Nanobody mutations at the interface with a DUF35 domain-containing protein

Target, a DUF35 domain-containing protein from Nitrososphaerota: MTRFEDELSRNNFVCSKCMKCIHWVWPPSEFCNKCLGNVEWLHVPSNATLVEFSRKGDAYFCIAEFENSIRVIGTISEPISDLIPGQMLILEYCTYDKTPKFVFKIS

Starting nanobody: EVQLLESGGGEVQPGGSLRLSCAASGSTISSYFMSWYRQAPGKQREWVSTITTDGGTFYAESVKGRFTISRDNAKNTLYLQMSSLRAEDTAVYYCARDRWASGSGPFGIDYWGQGTLVTVKP

Structure prediction before any mutation:
Amino acid sequence: MTRFEDELSRNNFVCSKCMKCIHWVWPPSEFCNKCLGNVEWLHVPSNATLVEFSRKGDAYFCIAEFENSIRVIGTISEPISDLIPGQMLILEYCTYDKTPKFVFKIS
Amino acid sequence: EVQLLESGGGEVQPGGSLRLSCAASGSTISSYFMSWYRQAPGKQREWVSTITTDGGTFYAESVKGRFTISRDNAKNTLYLQMSSLRAEDTAVYYCARDRWASGSGPFGIDYWGQGTLVTVKP
């Protein structure tokens, strides 16, 4: 289990950030994908932008973007009135079981 | 020893339909996000569609309303139903397992199939 996955399983959304290039390394890695320098593992701020959503029955799924760079698929946990691409989301919790799980609410 | 084996490609007239299949072995696909990608000659491999573990679906804008992703967990098989095919859909189509829930990019893919060619005749 990678550090990223292990932290997710504890409800911690962390990612590596290159402090020389000042960018999040996505997918997460122990080294910067631009300069091969060292990274710092930081909590990703929990606000995200709704890129796209889909519906199956009563469930809503989303593509959410953090920090203008990190995209994940998740679900939206509260009753849905109107979803509009570009709308703000907040990460409610995360976990990991064979695949990441991200649960959002409308902010 | 995860293996993904695509089938169902072939030649078709514009406006036609094809159903692609991806038989998986060595892994239970219901536990993972599964995706279709395609690569036209001279172009980069591009995302087509993803199905989540809970059955949520996402599609590239160029295929929305024409393609449907699905899977049969009992057969451990992923499908892509393609309809209203156009010349620009000509590509090698790849089945992919997404470990990172990336949704729309190849960087979360840990296994790829060999590909199946779809040719839409002019």
């Amino acid at each position: 289990m990678t550090r990223f996955e292990d932290e997710l399983s504890r409800n911690n959304f962390v990612c590596s950030k290159c402090m020389k290039c000042i960018h999040w390394v996505w997918p997460p890695s122990e080294f910067c994908n631009k300069c091969l320098g060292n990274v710092e593992w930081l909590h990703v701020p929990s606000n995200a932008t709704l890129v796209e959503f889909s519906r199956k029955g009563d469930a809503y799924f989303c593509i959410a973007e953090f920090e203008n760079s990190i995209r994940v698929i998740g679900t939206i946990s509260e009753p849905i009135s109107d979803l509009i691409p570009g709308q703000m989301l907040i990460l409610e919790y995360c976990t990991y079981d064979k695949t990441p799980k991200f649960v959002f609410k409308i902010s | 020893e995860v293996q993904l084996l695509e089938s169902g490609g072939g030649e078709v007239q514009p406006g036609g339909s094809l159903r692609l299949s991806c038989a998986a072995s060595g892994s239970t696909i219901s536990s993972y996000f599964m995706s279709w990608y395609r690569q036209a000659p001279g172009k980069q491999r591009e995302w087509v569609s993803t199905i989540t573990t809970d059955g949520g679906t996402f599609y590239a804008e160029s295929v929305k309303g024409r393609f449907t992703i699905s899977r049969d967990n009992a057969k451990n098989t992923l499908y892509l139903q393609m309809s209203s095919l156009r010349a620009e859909d000509t590509a090698v189509y790849y089945c992919a397992r997404d470990r990172w829930a990336s949704g729309s990019g190849p960087f979360g893919i840990d296994y790829w199939g060999q590909g199946t060619l779809v040719t839409v005749k002019p």

The site spans target strands and neighbouring loops. Binder CDR2 lies along the strands, where Thr57 makes a backbone hydrogen bond to target Ser54 and Phe58 covers a patch including target Phe61, Ile63 and Ile73. Nearby, binder framework Lys64 forms a salt bridge with target Glu52. CDR1 meets target Ile73, Lys98 and Thr99. CDR3 reaches a hydrophobic surface formed by target Phe4 and the Trp26–Pro28 loop, and its Arg99 pairs with target Glu5.

All structures and binding changes described here are computational predictions, with no measurement to confirm them. Each round mutates the reference, the best binder so far, and is judged against it.

1. Asp54Glu lengthens an acidic CDR2 residue that rests against target Phe61. The variant is predicted to bind better and becomes the reference. Glu54 keeps the same partner, while binder Ala101 loses contact with target Pro100. The extra methylene may fit the aromatic ring more comfortably, but the contacts do not explain the gain.

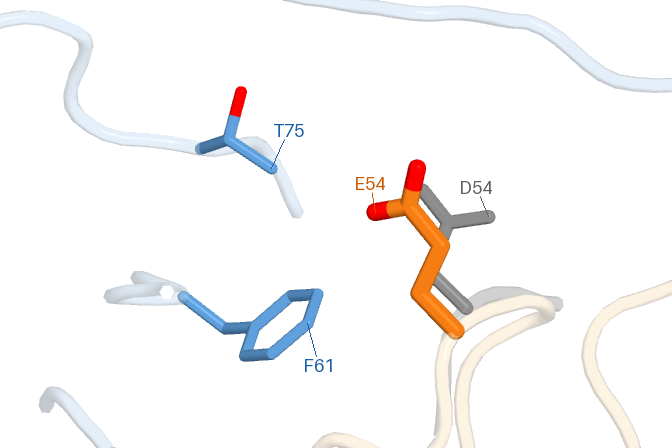
Asp54Glu beside target Phe61 and Thr75, with the old side chain in gray, the new one in orange and target residues in blue. Here and below, any dashes link polar atoms that lie close in one sampled model; the description keeps to bonds found in a majority of the models.

2. Trp100Phe and Ala101Gly shrink adjacent CDR3 residues. In the reference, Trp100 hydrogen-bonds to target Glu5 and lies against Pro27, Pro28 and Pro100, while binder Ala101 shares a backbone hydrogen bond with target Ile73. The pair is predicted to bind far better, and both mutations are carried forward. Phe100 retains the target prolines and adds Phe4 and Trp26, although the backbone bond and the binder's polar links to target Glu5 disappear. The smaller, wholly nonpolar ring may sit better in this hydrophobic patch, and glycine may let the loop adjust, but neither mutation can be credited alone.

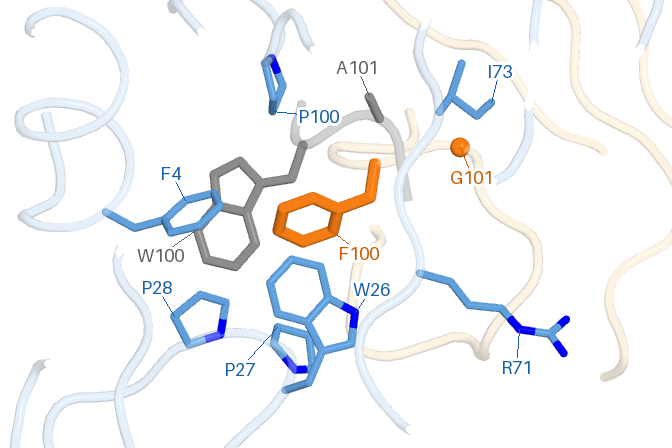
Trp100Phe and Ala101Gly among target Phe4, Trp26, Pro27, Pro28, Ile73 and Pro100.

3. Phe100Tyr adds a hydroxyl to the ring that contacts target Phe4, Trp26, Pro27, Pro28 and Pro100. Predicted binding is about the same, so the reference keeps Phe100. Tyr100 holds all these partners except Trp26, suggesting that the patch tolerates the hydroxyl without benefiting from it.

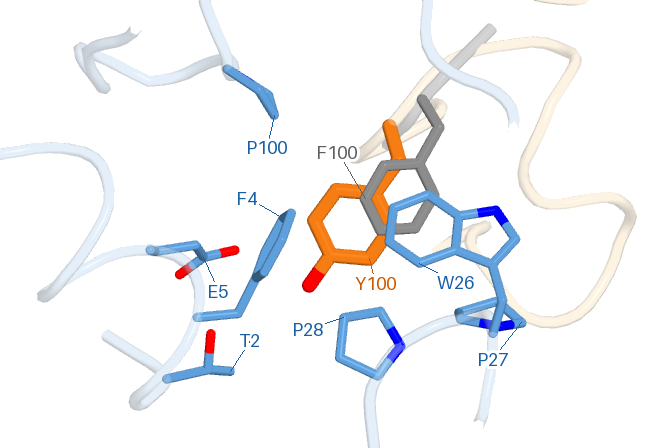
Phe100Tyr with target Phe4, Glu5, Trp26, Pro27, Pro28 and Pro100.

4. Phe33Ala removes a CDR1 ring from target Ile73 and Thr99, and Ser104Arg enlarges a CDR3 residue that grazes target Trp26 and Arg71. This design is predicted to bind far worse and is dropped. It cannot be placed reliably on the target, so its contacts are unknown. Lost hydrophobic packing or a new positive charge near target Arg71 could be responsible.

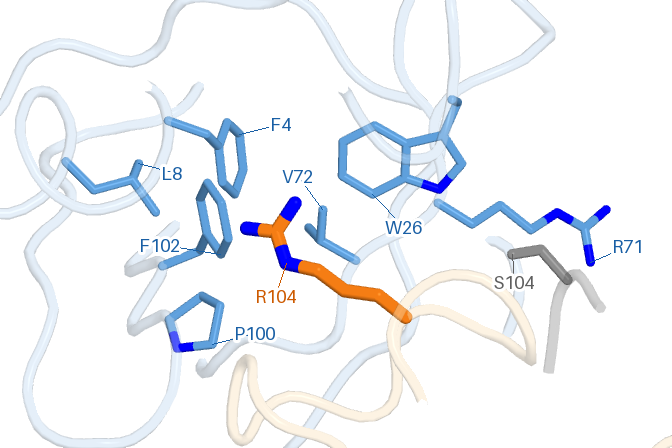
Ser104Arg, overlaid on the reference pose, near target Trp26, Arg71 and Val72.

5. Phe58Leu is combined with Ser102Asn. Binder Phe58 spans target Glu52 to Ser54, Phe61 to Ile63, and Ile73; Ser102, in CDR3, hydrogen-bonds to the backbone of target Arg71 and touches Val72. Predicted binding is far worse, and the reference stands. Leu58 no longer reaches target Glu52, Ser54 or Phe61, and Asn102 lacks the hydrogen bond. Either the reduced strand coverage or the missing bond may account for the decline.

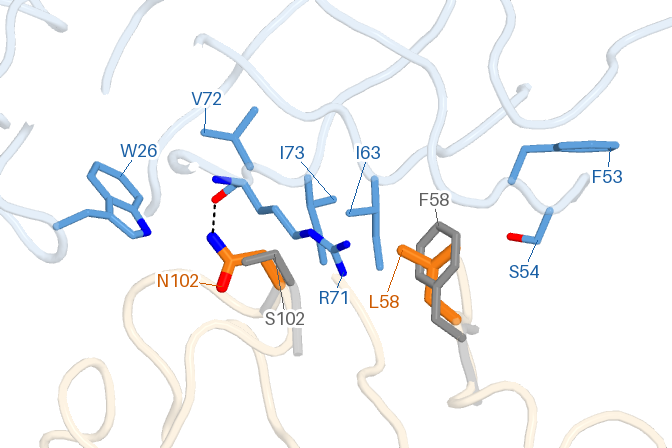
Phe58Leu and Ser102Asn with target Phe53, Ser54, Ile63, Arg71, Val72 and Ile73.

6. Gly101Asn places a polar side chain at a CDR3 position that only brushes target Ile73. The mutant is predicted to bind far worse and is not kept. Asn101 hydrogen-bonds to target Ile73, Thr99 and Pro100, and the salt bridge to target Glu5 returns, yet binder Tyr32 and Phe33 lose target Lys98 and Thr99, respectively. The new bonds may not repay the cost of stripping water from the amide and disturbing CDR1.

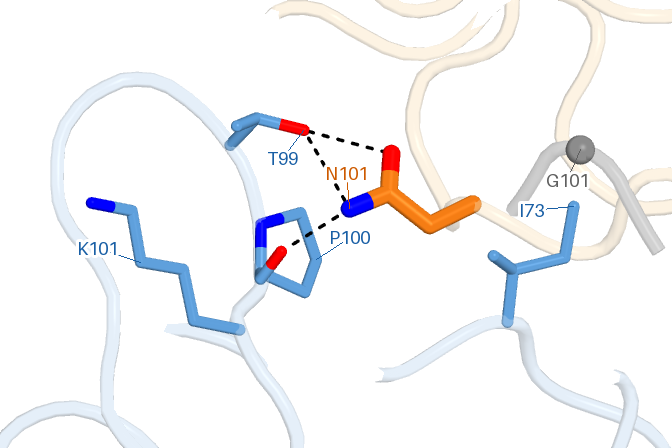
Gly101Asn next to target Ile73, Thr99, Pro100 and Lys101.

7. Tyr32Leu replaces a CDR1 ring lying against target Lys98 and Thr99, while Gly108Gln alters a CDR3 residue in marginal contact with target Pro27. The result is predicted to bind far worse, leaving the reference unchanged. Leu32 merely grazes target Thr99, and Gln108 gains nothing. Loss of aromatic packing along the lysine is a plausible cause, though the loop may also need glycine's flexibility.

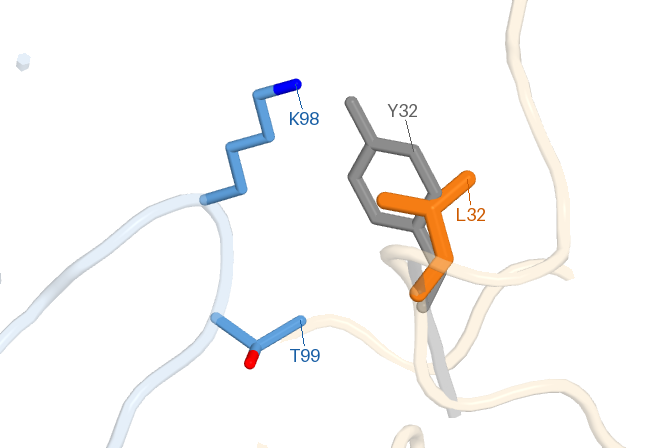
Tyr32Leu beside target Lys98 and Thr99.

8. Ser104Leu and Gly108Asn change residues at the rim, the first in light contact with target Trp26 and Arg71, the second with target Pro27. The variant is predicted to bind worse and is set aside. Leu104 settles against target Arg71 and binder Phe107 gains target Trp26, but binder Phe100 loses Trp26 and Pro27. The added bulk may shift CDR3 enough to unseat that ring.

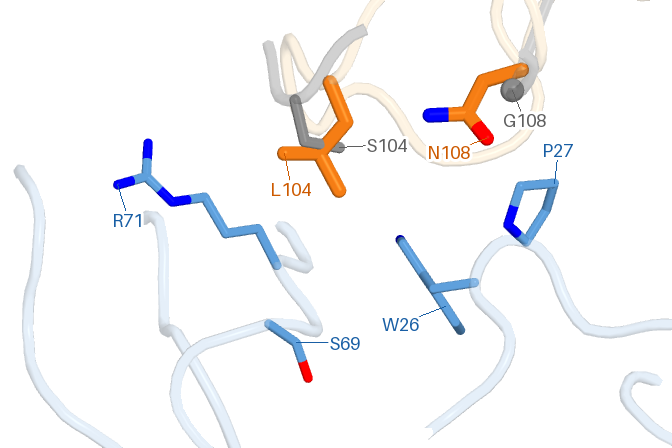
Ser104Leu and Gly108Asn with target Trp26, Pro27, Ser69 and Arg71.

9. Phe58Tyr adds a hydroxyl to the ring covering the target strands, and Ser102Gly trims the residue bonded to the backbone of target Arg71. Predicted binding is far worse, so neither is retained. No dependable model of the complex emerges. A buried hydroxyl or a loosened CDR3 could each be at fault.

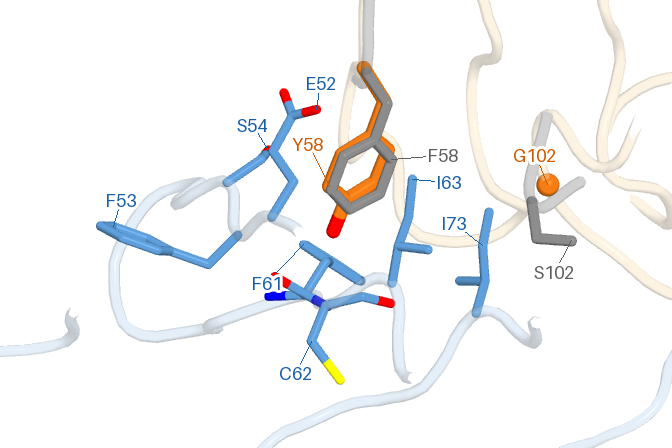
Phe58Tyr and Ser102Gly, overlaid on the reference pose, with target Phe53, Phe61, Ile63 and Ile73.

10. Ser31His enlarges a CDR1 residue that skims target Lys98 and Thr99, and Phe58Ile replaces the ring over target Phe61, Ile63 and their neighbours. This combination is predicted to bind far worse and is discarded. Its position on the target is uncertain. A branched side chain may substitute poorly for the flat ring, although an effect of His31 cannot be excluded.

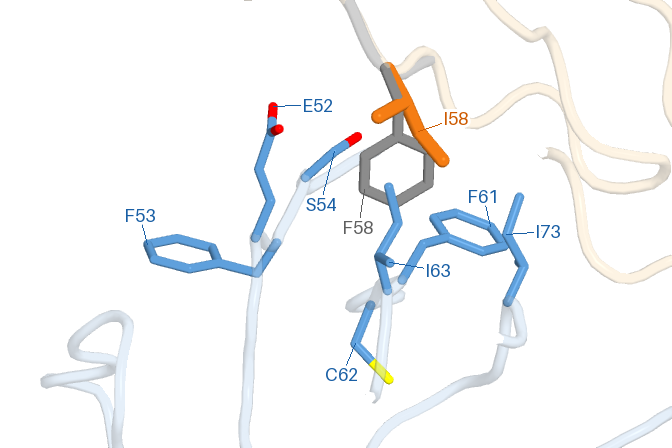
Phe58Ile, overlaid on the reference pose, with target Glu52 to Ser54, Phe61 to Ile63, and Ile73.

11. Phe33Trp and Ser102Tyr introduce larger side chains where the old residues meet target Ile73 and Thr99, and target Arg71 and Val72, respectively. The design is predicted to bind far worse and is not adopted. Trp33 adds target Pro100, and Tyr102 reaches target Ile63 and Ile73; it still hydrogen-bonds to Arg71, but no longer to its backbone. The broader contact does not explain the result, which may reflect crowding or loss of the backbone bond.

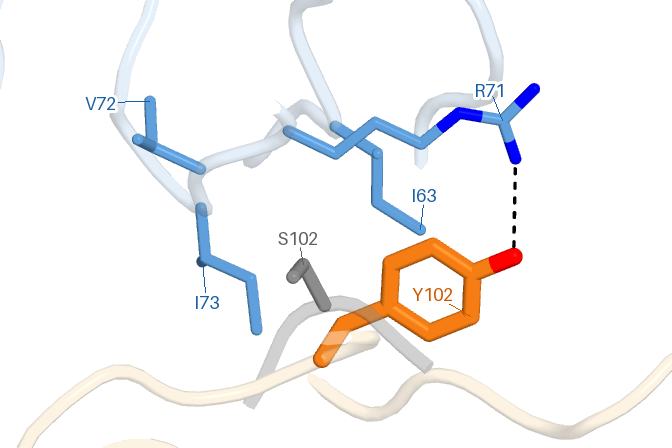
Ser102Tyr against target Ile63, Arg71, Val72 and Ile73.

12. Thr52Ile removes the hydroxyl from a CDR2 residue sitting against target Phe61 and Ile73. The mutant is predicted to bind better and becomes the reference. Ile52 keeps both partners; binder Ser102 gains target Ile73, while binder Tyr32 loses target Thr99. Isoleucine preserves threonine's branching and probably suits these nonpolar neighbours better.

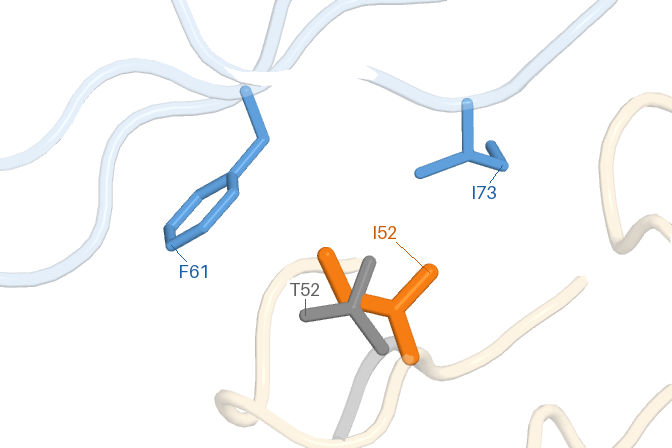
Thr52Ile beside target Phe61 and Ile73.

13. Ser104Met replaces a serine that, in the new reference, hydrogen-bonds to target Trp26 and rests against it. Predicted binding is far worse, and serine stays. Met104 touches target Trp26 and Pro27 without the bond, while binder Phe100 loses both residues. As in round 8, a larger side chain here appears to displace the ring.

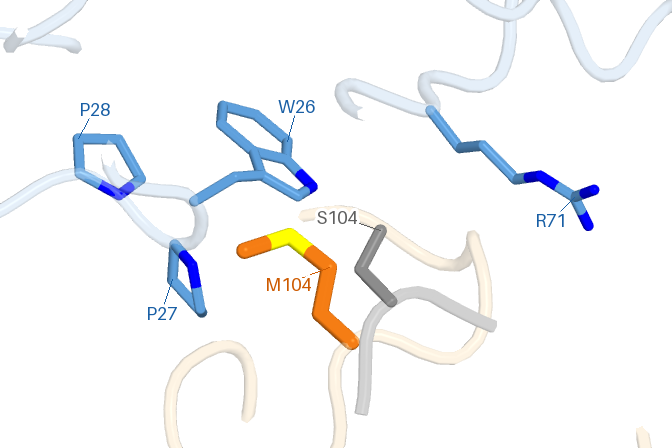
Ser104Met with target Trp26, Pro27, Pro28 and Arg71.

14. Gly55Ile adds a branched side chain to CDR2 where the glycine just reaches target Lys56. The variant is predicted to bind worse and is dropped. Ile55 lies against target Lys56 and Phe61, and binder Ser31 gains target Lys98, so contacts do not account for the loss. The loop may need a backbone conformation that glycine adopts more easily.

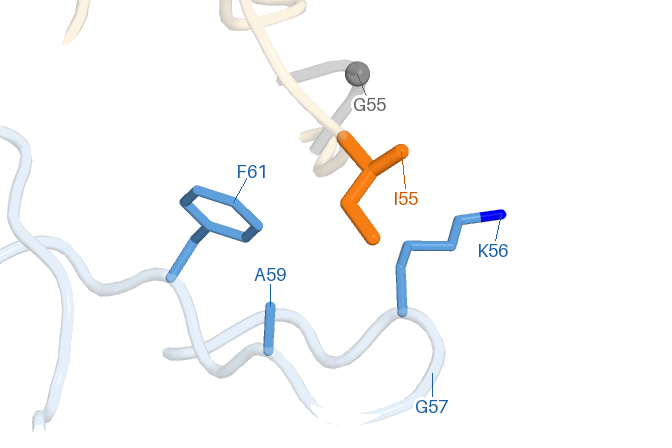
Gly55Ile near target Lys56, Gly57, Ala59 and Phe61.

15. Ser102Val and Ser104Leu replace the serines that hydrogen-bond to the target's Arg71 backbone and Trp26. Together they are predicted to bind worse, and the reference holds. Val102 adds target Ile63 and Leu104 adds target Pro27, but both bonds vanish. Extra nonpolar contact apparently fails to compensate, even with a new bond from binder Thr53 to target Lys101.

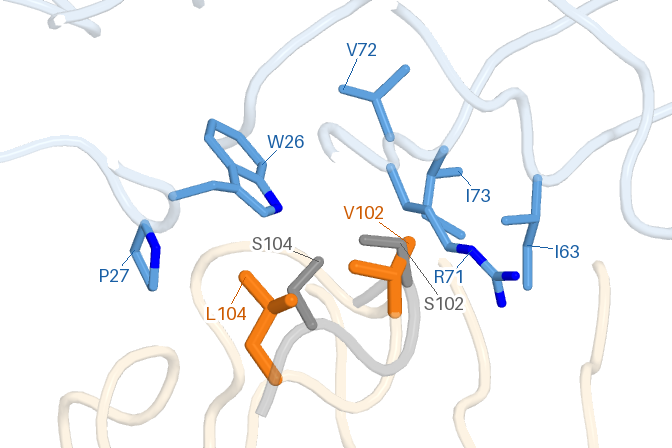
Ser102Val and Ser104Leu with target Trp26, Pro27, Ile63 and Arg71 to Ile73.

16. Phe33Trp enlarges the ring on target Ile73 and Thr99, this time with Ser102Val at the position contacting target Arg71 to Ile73. The pair is predicted to bind far worse and is not kept. Trp33 again adds target Pro100, but Val102 leaves target Arg71 and Val72, and binder Ser104 loses its bond to target Trp26. The two mutations may jointly push CDR3 out of position.

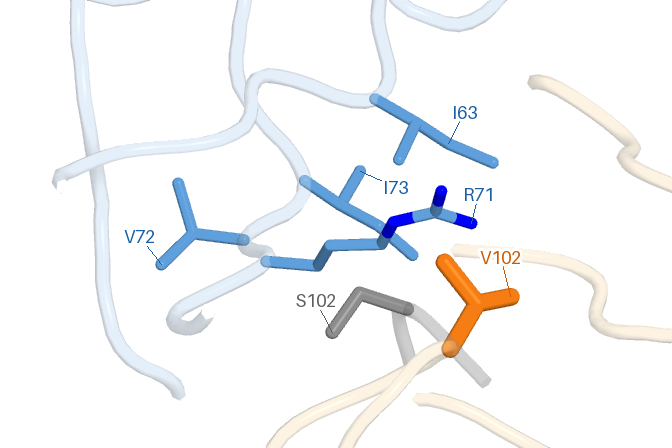
Ser102Val near target Ile63, Arg71, Val72 and Ile73.

17. Glu54Asp restores the starting residue against target Phe61, and Ser102Val again replaces the serine bonded to target Arg71. The variant is predicted to bind far worse, so the reference remains. Asp54 still touches target Phe61, but the hydrogen bonds from binder positions 102 and 104 are gone, and binder Phe33 loses target Ile73. Reversing round 1 probably compounds the cost of losing the serine.

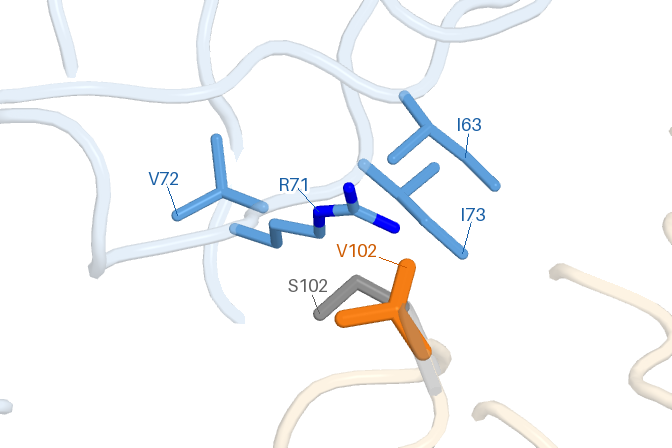
Ser102Val with target Ile63 and the Arg71 to Ile73 strand.

The best design is the reference from round 12. It carries Thr52Ile, Asp54Glu, Trp100Phe and Ala101Gly, has a confidently modelled interface, and is predicted to bind far better than the starting nanobody.

Final nanobody: EVQLLESGGGEVQPGGSLRLSCAASGSTISSYFMSWYRQAPGKQREWVSTIITEGGTFYAESVKGRFTISRDNAKNTLYLQMSSLRAEDTAVYYCARDRFGSGSGPFGIDYWGQGTLVTVKP

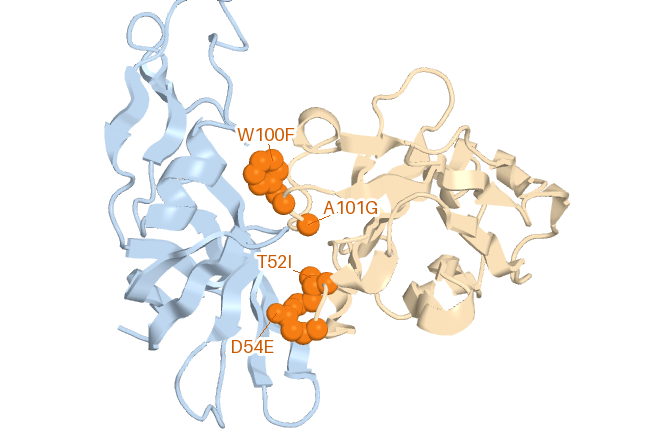
The final complex, with the target in pale blue, the binder in pale orange and side chains that differ from the start as orange spheres.

The predictions favor a binder that closely fits two hydrophobic areas of this target. On the strands around target Phe61, Ile63 and Ile73, they favor binder Phe58, nonpolar Ile52 and glutamate over aspartate at 54, with the polar links from Thr57 and Lys64 alongside. Against target Phe4 and Trp26–Pro28, they favor phenylalanine or tyrosine at binder position 100, followed by glycine. Small hydrogen-bonding serines suit binder positions 102 and 104, and binder Tyr32 and Phe33 cover the target's Lys98–Thr99 loop. Support for binder positions 32, 33, 58 and 102 comes only from paired mutations and is less certain.

The predictions disfavor replacing binder Gly55 or Gly101 with larger residues, putting bulk in place of the two serines, and altering the rings at 32, 33 and 58. Added contacts alone are a poor guide, since several variants gain them yet are predicted to bind worse, often while disturbing packing or hydrogen bonds already in place.